A minibinder against prefoldin from Oligohymenophorea

The binder covers a patch of prefoldin where helices lie beside short strands, a surface mixing charged, polar and hydrophobic side chains. The starting design is a helical minibinder of 64 residues. All structures and binding effects described here are computed predictions, and none is an experimental measurement.

Target sequence, possibly a single domain of the protein: MEQQQQQVSQEVVQQYNKLKMEYSELLRTSMDIEEEKRENQLVIETIKNLETERRCWRLVGGVLVERTLGEVLNSLKENVESFEKTGVNFSTALKNKEKQLLDFENTHNLRPNRDNFGKKDDGTKKNTGVLA

Starting binder: SARRFLERVFMAPESIPDSLEVDEDFISFLISAVEELMSEGLSLKEVFERLAERIEEYVEEQSQ

Modelled complex:
Amino acid sequence: MEQQQQQVSQEVVQQYNKLKMEYSELLRTSMDIEEEKRENQLVIETIKNLETERRCWRLVGGVLVERTLGEVLNSLKENVESFEKTGVNFSTALKNKEKQLLDFENTHNLRPNRDNFGKKDDGTKKNTGVLA
Amino acid sequence: SARRFLERVFMAPESIPDSLEVDEDFISFLISAVEELMSEGLSLKEVFERLAERIEEYVEEQSQ
Repeated sequence: MEQQQQQVSQEVVQQYNKLKMEYSELLRTSMDIEEEKRENQLVIETIKNLETERRCWRLVGGVLVERTLGEVLNSLKENVESFEKTGVNFSTALKNKEKQLLDFENTHNLRPNRDNFGKKDDGTKKNTGVLA
Repeated sequence: SARRFLERVFMAPESIPDSLEVDEDFISFLISAVEELMSEGLSLKEVFERLAERIEEYVEEQSQ
């Protein structure tokens, strides 16, 4: 009886840590996507008023490729749209993982600092929100 | 990073010859120049402008 409960507790702790790691990885990836989007938007805002036919270059797979500024603007705008779509997907995945963590905690009577865990960083500052 | 900067866009002076072979030395130069400029806290516009100047100097030195 105690060994079965101890084995369940050990496996429960391992699964809990896995879920927290997965949440942390999703969060980091989401933040990277938002930063990538912001970087493309900044370039767009910096160059949007220059001449459409101005010569530009891009490094593509170790090769310099000549483009017009208009082609670059279109490509950067497409990137922003792609990052927005991906960002929504990760936001949804984060919400789902958060619910999964909450359900797991409730099922196994784990007592996290709930107020510090979630999408907002303010919630993690009192107890680091756990092992993540 | 400098590679991601160069992958998005850069502008160089129109004096870059069409026959210039892009080799590892030129790519290494570009990466180093961008890294240096980004570490100086310059605006993105200033980085574009300064990089164009650095490229012009590099091309001039190759013709000596």

Each round makes one or more replacements in the binder and is compared with the best design so far, initially the starting design.

Round 1. What do L6Q and E7R, in the first helix, do together? Result: They are predicted to destabilize the complex greatly, and are discarded. The binder's Leu6 and Glu7 originally rest against target Leu59 and make backbone hydrogen bonds with Leu59 and Arg58, respectively. The variant has no reliable pose, so lost hydrophobic contact and reversed charge are only possible causes.

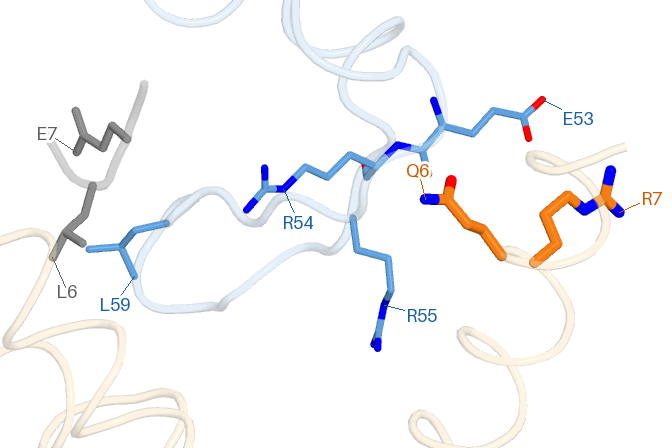
L6Q and E7R overlaid on the earlier pose with target Arg54, Arg55 and Leu59; close-ups show old side chains in gray, new ones in orange and target residues in blue. Only one of the repeated predictions is pictured each time, with dashes for its possible hydrogen bonds; only those that persist from model to model count as bonds in the text.

Round 2. How does F10E, in the loop after that helix, fare? Result: Severe destabilization is predicted, and Phe10 stays. Its ring lies against target Trp57 and Leu64 while its backbone pairs with that of Trp57. With glutamate, the binder cannot be placed confidently, probably because a charge is costly to bury on this hydrophobic patch.

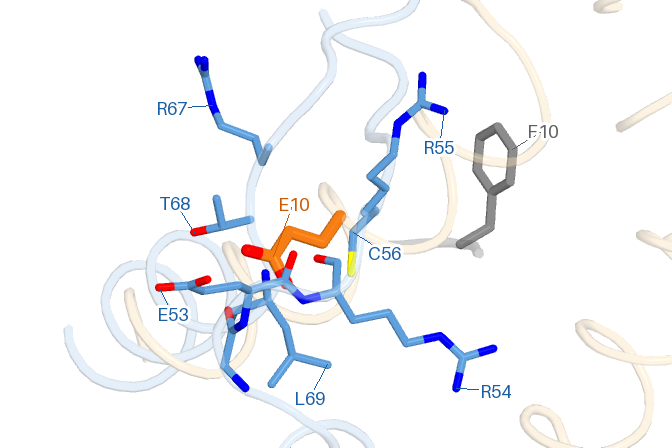
F10E overlaid on the earlier pose, with target Arg54, Arg55, Cys56 and Arg67.

Round 3. What follows from the loop replacements M11A and D18N? Result: The pair is predicted to destabilize the complex sharply and is dropped. Binder Met11 touches target Leu50, Arg54 and Cys56, whereas Asp18 has no lasting partner. No dependable pose emerges. Alanine's short reach is a plausible cause, though neither change is tested alone.

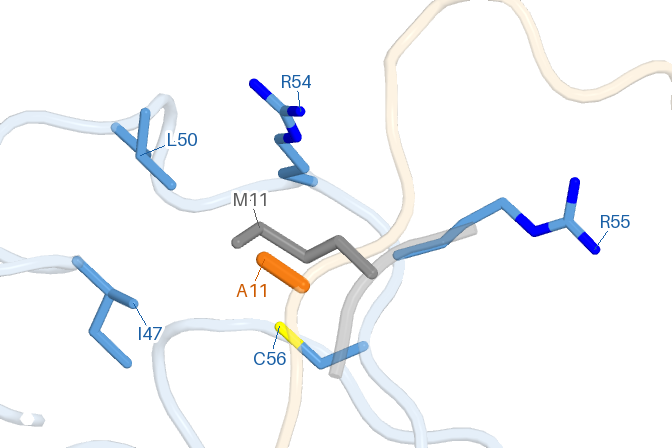
M11A with target Ile47, Leu50, Arg54 and Cys56.

Round 4. What happens when F10H is combined with F48Q in the third helix? Result: The modelled complex is far less stable, so neither is kept. Binder Phe48 normally covers target Thr46 and Ile47, as Phe10 covers Trp57 and Leu64. Both hydrophobic rings give way to more polar groups, which may explain why the pose becomes uncertain.

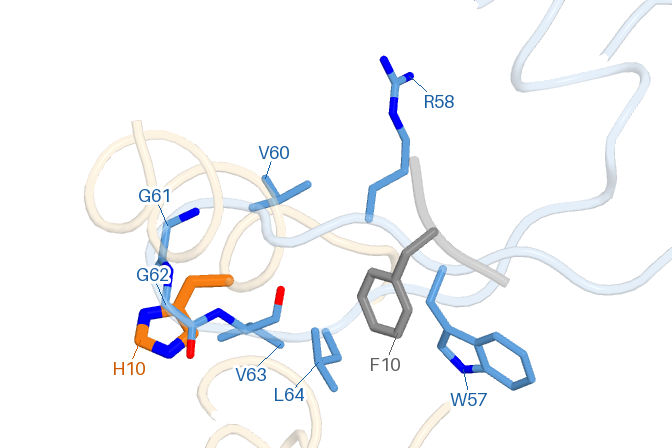
F10H overlaid on the earlier pose, with target Trp57, Arg58 and Leu64.

Round 5. What is the effect of K45E, in the third helix? Result: It is predicted to stabilize the complex and is carried forward in the new best design so far. Lysine and glutamate alike only graze target Thr46, and binder Met11 loses touch with target Cys56. These contacts do not explain the gain; longer-range electrostatics or an effect on the binder's own fold may contribute.

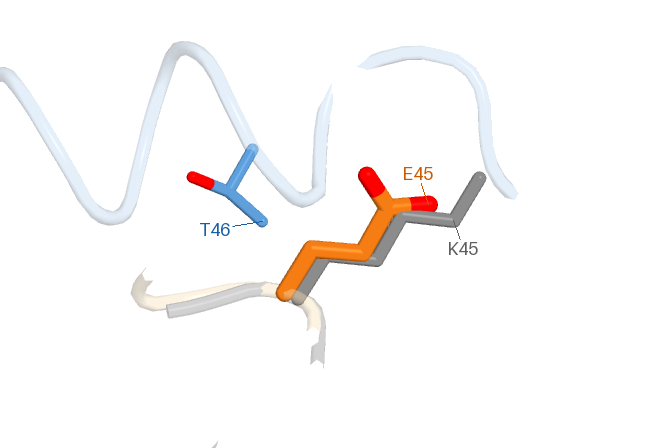
K45E beside target Thr46.

Round 6. How does the first helix respond to E7Q? Result: Glutamine is predicted to destabilize the complex greatly, so Glu7 stays. The backbone hydrogen bond with target Arg58 and the contact with Leu59 both persist, and binder Met11 regains target Cys56. The contacts leave the loss unexplained, but the similar shapes of the two residues suggest that the negative charge matters.

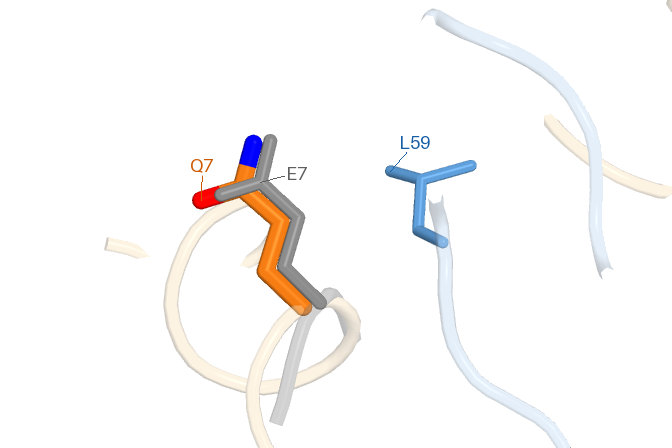
E7Q beside target Leu59.

Round 7. What does L44Y do in the third helix? Result: The prediction is a less stable complex, and Leu44 is retained. Tyrosine keeps leucine's contacts with target Leu42, Val43 and Thr46 and adds a hydrogen bond to Glu39. Elsewhere, binder Arg8 reaches target Val43, while binder Glu14 loses a backbone hydrogen bond with target Arg55. The added bond may not repay the cost of accommodating a bulkier ring.

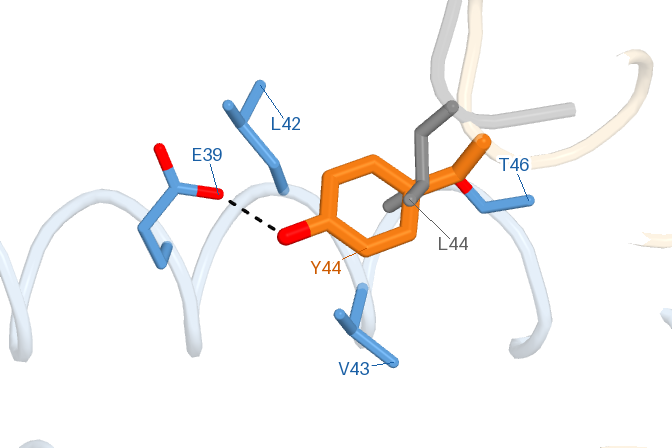
L44Y with target Glu39, Leu42, Val43 and Thr46.

Round 8. What comes of R8E, in the first helix? Result: A large destabilization is predicted, and the replacement is rejected. Binder Arg8 forms a salt bridge with target Glu39, lies against Asn40 and Leu76, and makes a backbone hydrogen bond with Arg58. Glutamate yields no trustworthy pose, most likely because it turns attraction to Glu39 into repulsion.

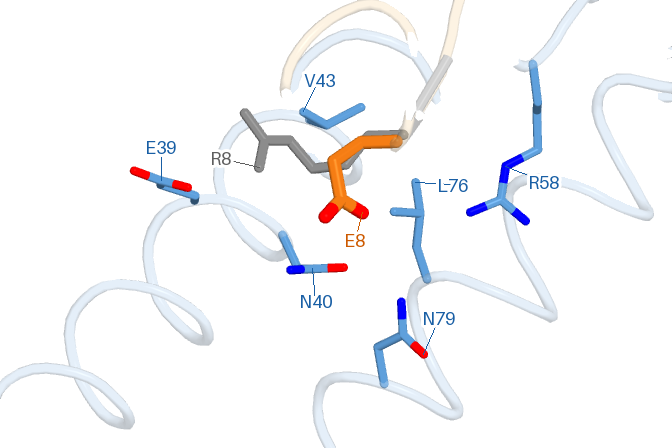
R8E with target Glu39, Asn40, Arg58 and Leu76.

Round 9. How does E7D fare alongside L30H in the second helix? Result: Together they are predicted to destabilize the complex heavily, and both are dropped. The binder takes a different pose. Its Asp7 keeps the backbone bond with target Arg58 but leaves Leu59, and His30 lacks leucine's contact with target Leu64. Keeping the charge at position 7 does not rescue this pair, though either change could be responsible.

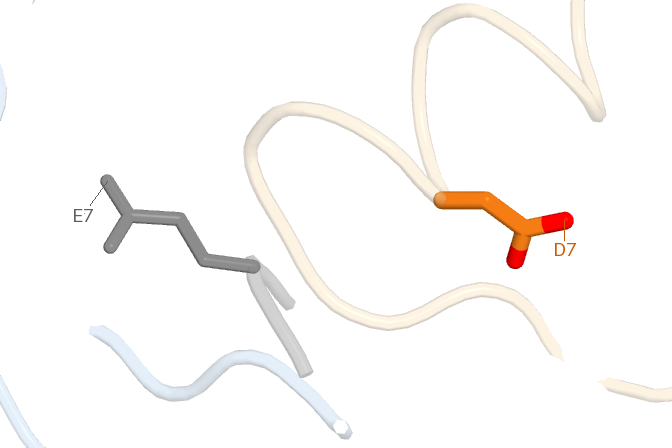
E7D with the old binder overlaid on the new pose and no target residue near enough to draw.

Round 10. What about F10W with E45Q? Result: This combination is predicted to destabilize the complex and is set aside. Binder Trp10 preserves the backbone pairing with target Trp57 and the contacts with Trp57 and Leu64, while Gln45 still just brushes target Thr46. The unchanged contacts cannot tell us whether the larger ring or the lost charge is at fault.

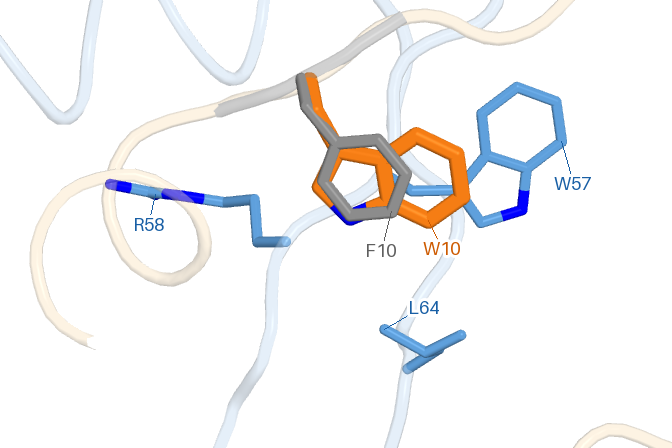
F10W with target Trp57, Arg58 and Leu64.

Round 11. What do E7Y and M11Q do together? Result: Predicted stability falls steeply, and neither is adopted. Binder Glu7 had engaged target Arg58 and Leu59, and Met11 had rested on target Arg54. No convincing pose remains to show what the uncharged ring or the polar amide does in their place.

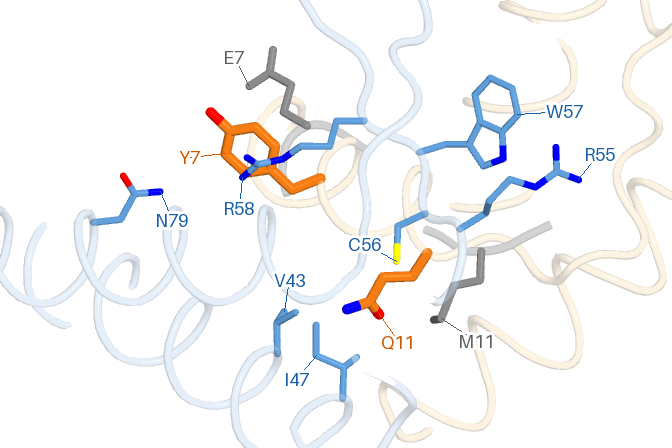
M11Q and E7Y overlaid on the earlier pose, with target Ile47, Cys56, Trp57 and Arg58.

Round 12. And what does E7Y do alone? Result: It is predicted to destabilize the complex severely, so Glu7 remains. The pose shifts and tyrosine scarcely meets target Arg58. Binder Leu6 loses both its backbone pairing and its packing with target Leu59, and Arg8 no longer lies against target Glu39. New contacts, from binder Ala12 to target Arg55 and binder Leu20 to target Trp57, apparently cannot compensate. This replacement could by itself account for round 11.

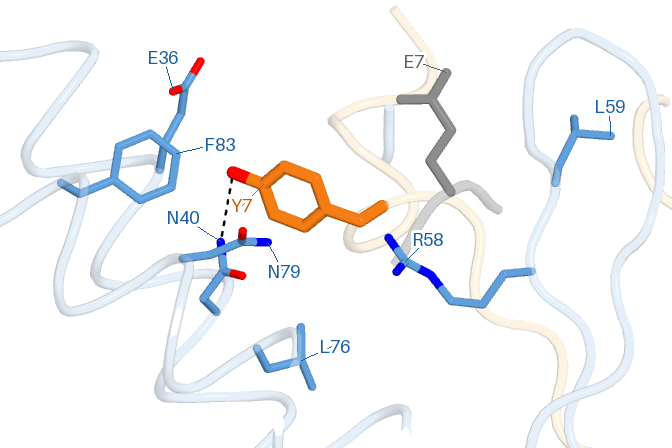
E7Y with target Glu36, Asn40, Arg58 and Leu59.

Round 13. What happens with R4H in the first helix and L44N in the third? Result: The computed complex is much less stable, and both are discarded. Binder Arg4 had formed a salt bridge with target Glu36, and Leu44 had nestled against target Leu42, Val43 and Thr46. The variant's placement is unreliable. Mostly neutral histidine and polar asparagine each seem ill suited to those roles.

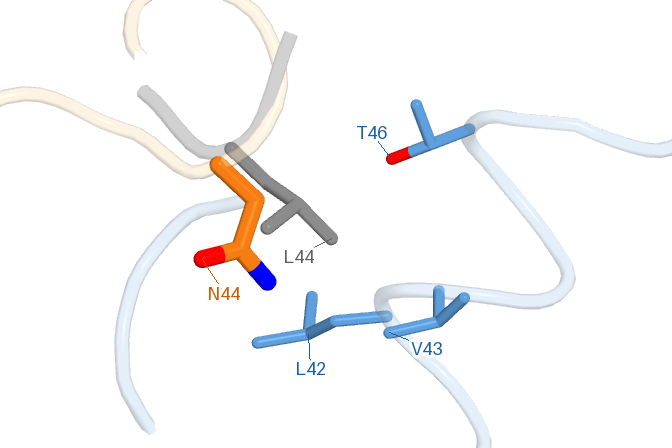
L44N with target Leu42, Val43 and Thr46.

Round 14. How does R4H fare when paired with L30V? Result: Strong destabilization is predicted, so the design is unchanged. Binder His4 makes hydrogen bonds to target Glu36 and Glu39 in place of the salt bridge, and the shorter Val30 has no steady contact with target Leu64. At target Arg55, binder Ala12 and Asp18 gain interactions while Glu14 loses its bond. Either lost charge or lost reach could explain the outcome.

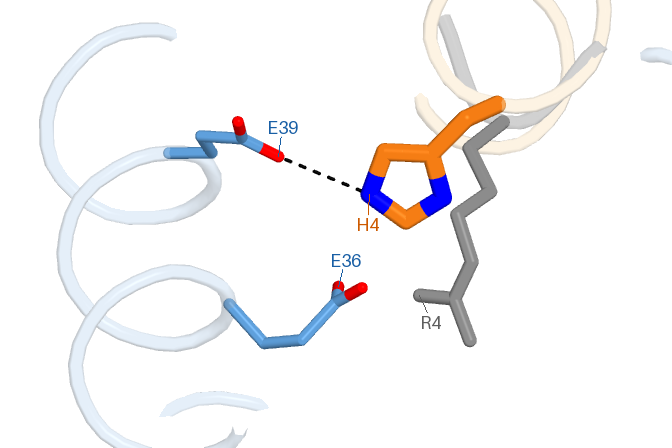
R4H with target Glu36 and Glu39.

Round 15. What is the effect of F10I with F48N? Result: They are predicted to destabilize the complex greatly and are not kept. Binder Ile10 holds on to target Trp57 but misses Leu64, and Asn48 lets go of target Thr46 and Ile47. Gains elsewhere, including a salt bridge from binder Arg4 to target Glu39, seem too little to offset the loss of both rings.

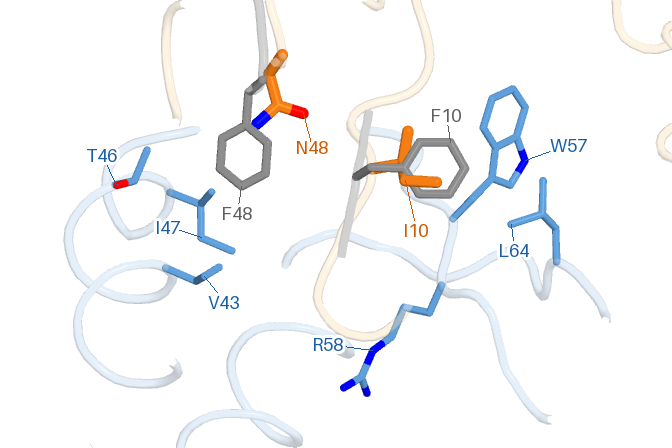
F10I and F48N with target Thr46, Ile47, Trp57 and Leu64.

Round 16. What follows from V22F, in the loop before the second helix, together with F48Y? Result: The pair is predicted to stabilize the complex, and both join Glu45 in the best design so far. Binder Phe22 keeps valine's contact with target Leu64 and also reaches Trp57. Tyr48 still covers target Thr46 and Ile47, although binder Glu14 loses its bond with target Arg55. Fuller hydrophobic coverage may be the reason, but the two contributions cannot be separated.

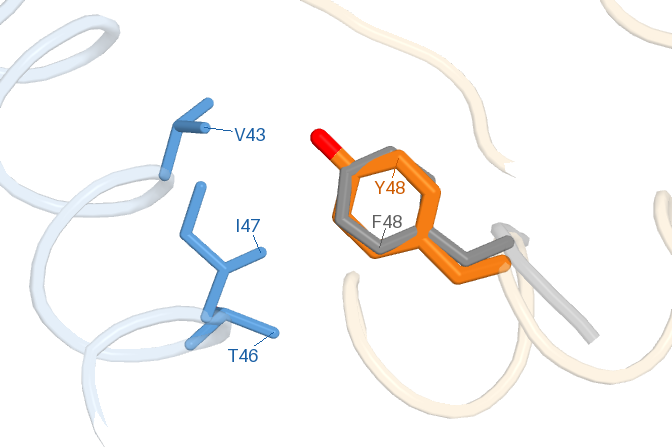
F48Y with target Val43, Thr46 and Ile47.

Round 17. What does L30S do in the second helix? Result: Serine is predicted to destabilize the complex sharply, and Leu30 stays. The contact with target Leu64 disappears, binder Ile27 trades target Leu59 for Val63, and binder Met11 picks up target Ile47. Histidine and valine here also lost Leu64, suggesting that this position needs both leucine's reach and its hydrophobicity.

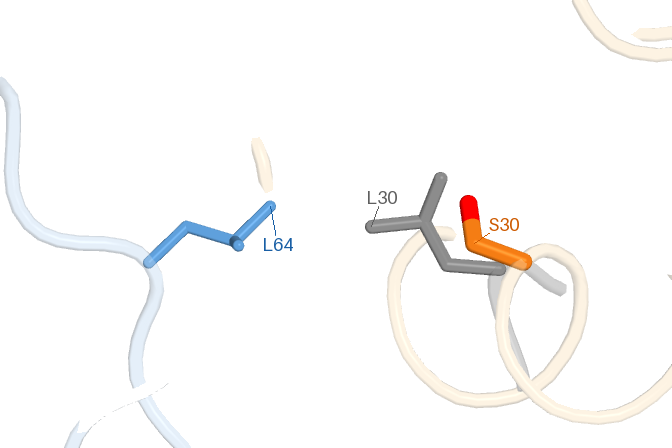
L30S beside target Leu64.

The best design overall comes from round 16 and carries V22F, K45E and F48Y. Its modelled interface is confident, and its complex is predicted to be far more stable than the starting one.

Final binder: SARRFLERVFMAPESIPDSLEFDEDFISFLISAVEELMSEGLSLEEVYERLAERIEEYVEEQSQ

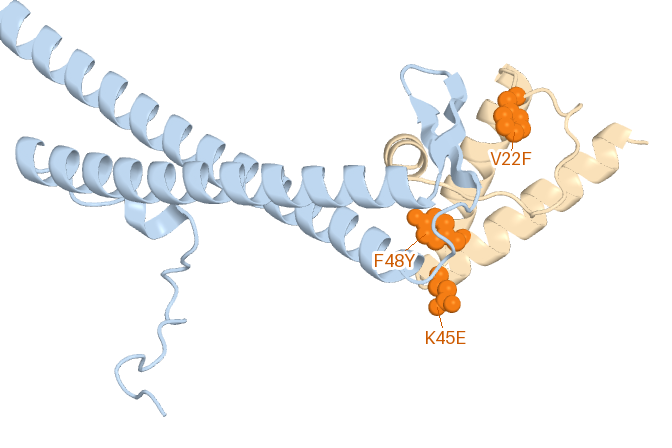
The whole final complex, with the target in pale blue, the binder in pale orange and the side chains changed from the start as orange spheres.

On the target's strands, the predictions favor backbone pairing from binder Leu6 and Phe10 to target Leu59 and Trp57, backed by hydrophobic cover. Binder Phe10 and Phe22 lie over target Trp57 and Leu64, with Phe26, Ile27 and Leu30 also enclosing Leu64. Binder position 7 does best as glutamate.

On the target's helical face, they favor binder Arg4 and Arg8 opposite target Glu36 and Glu39, leucine at binder position 44, and an aromatic ring at 48 over target Thr46 and Ile47. At the edge, binder position 45 prefers glutamate to lysine. Support for Arg4, Leu6, Met11, Phe22 and the ring at 48 comes only from paired replacements and is less certain.

The predictions argue against an acidic residue at binder position 8 or 10, glutamine or tyrosine at 7, tyrosine at 44, and a small or polar side chain at 30.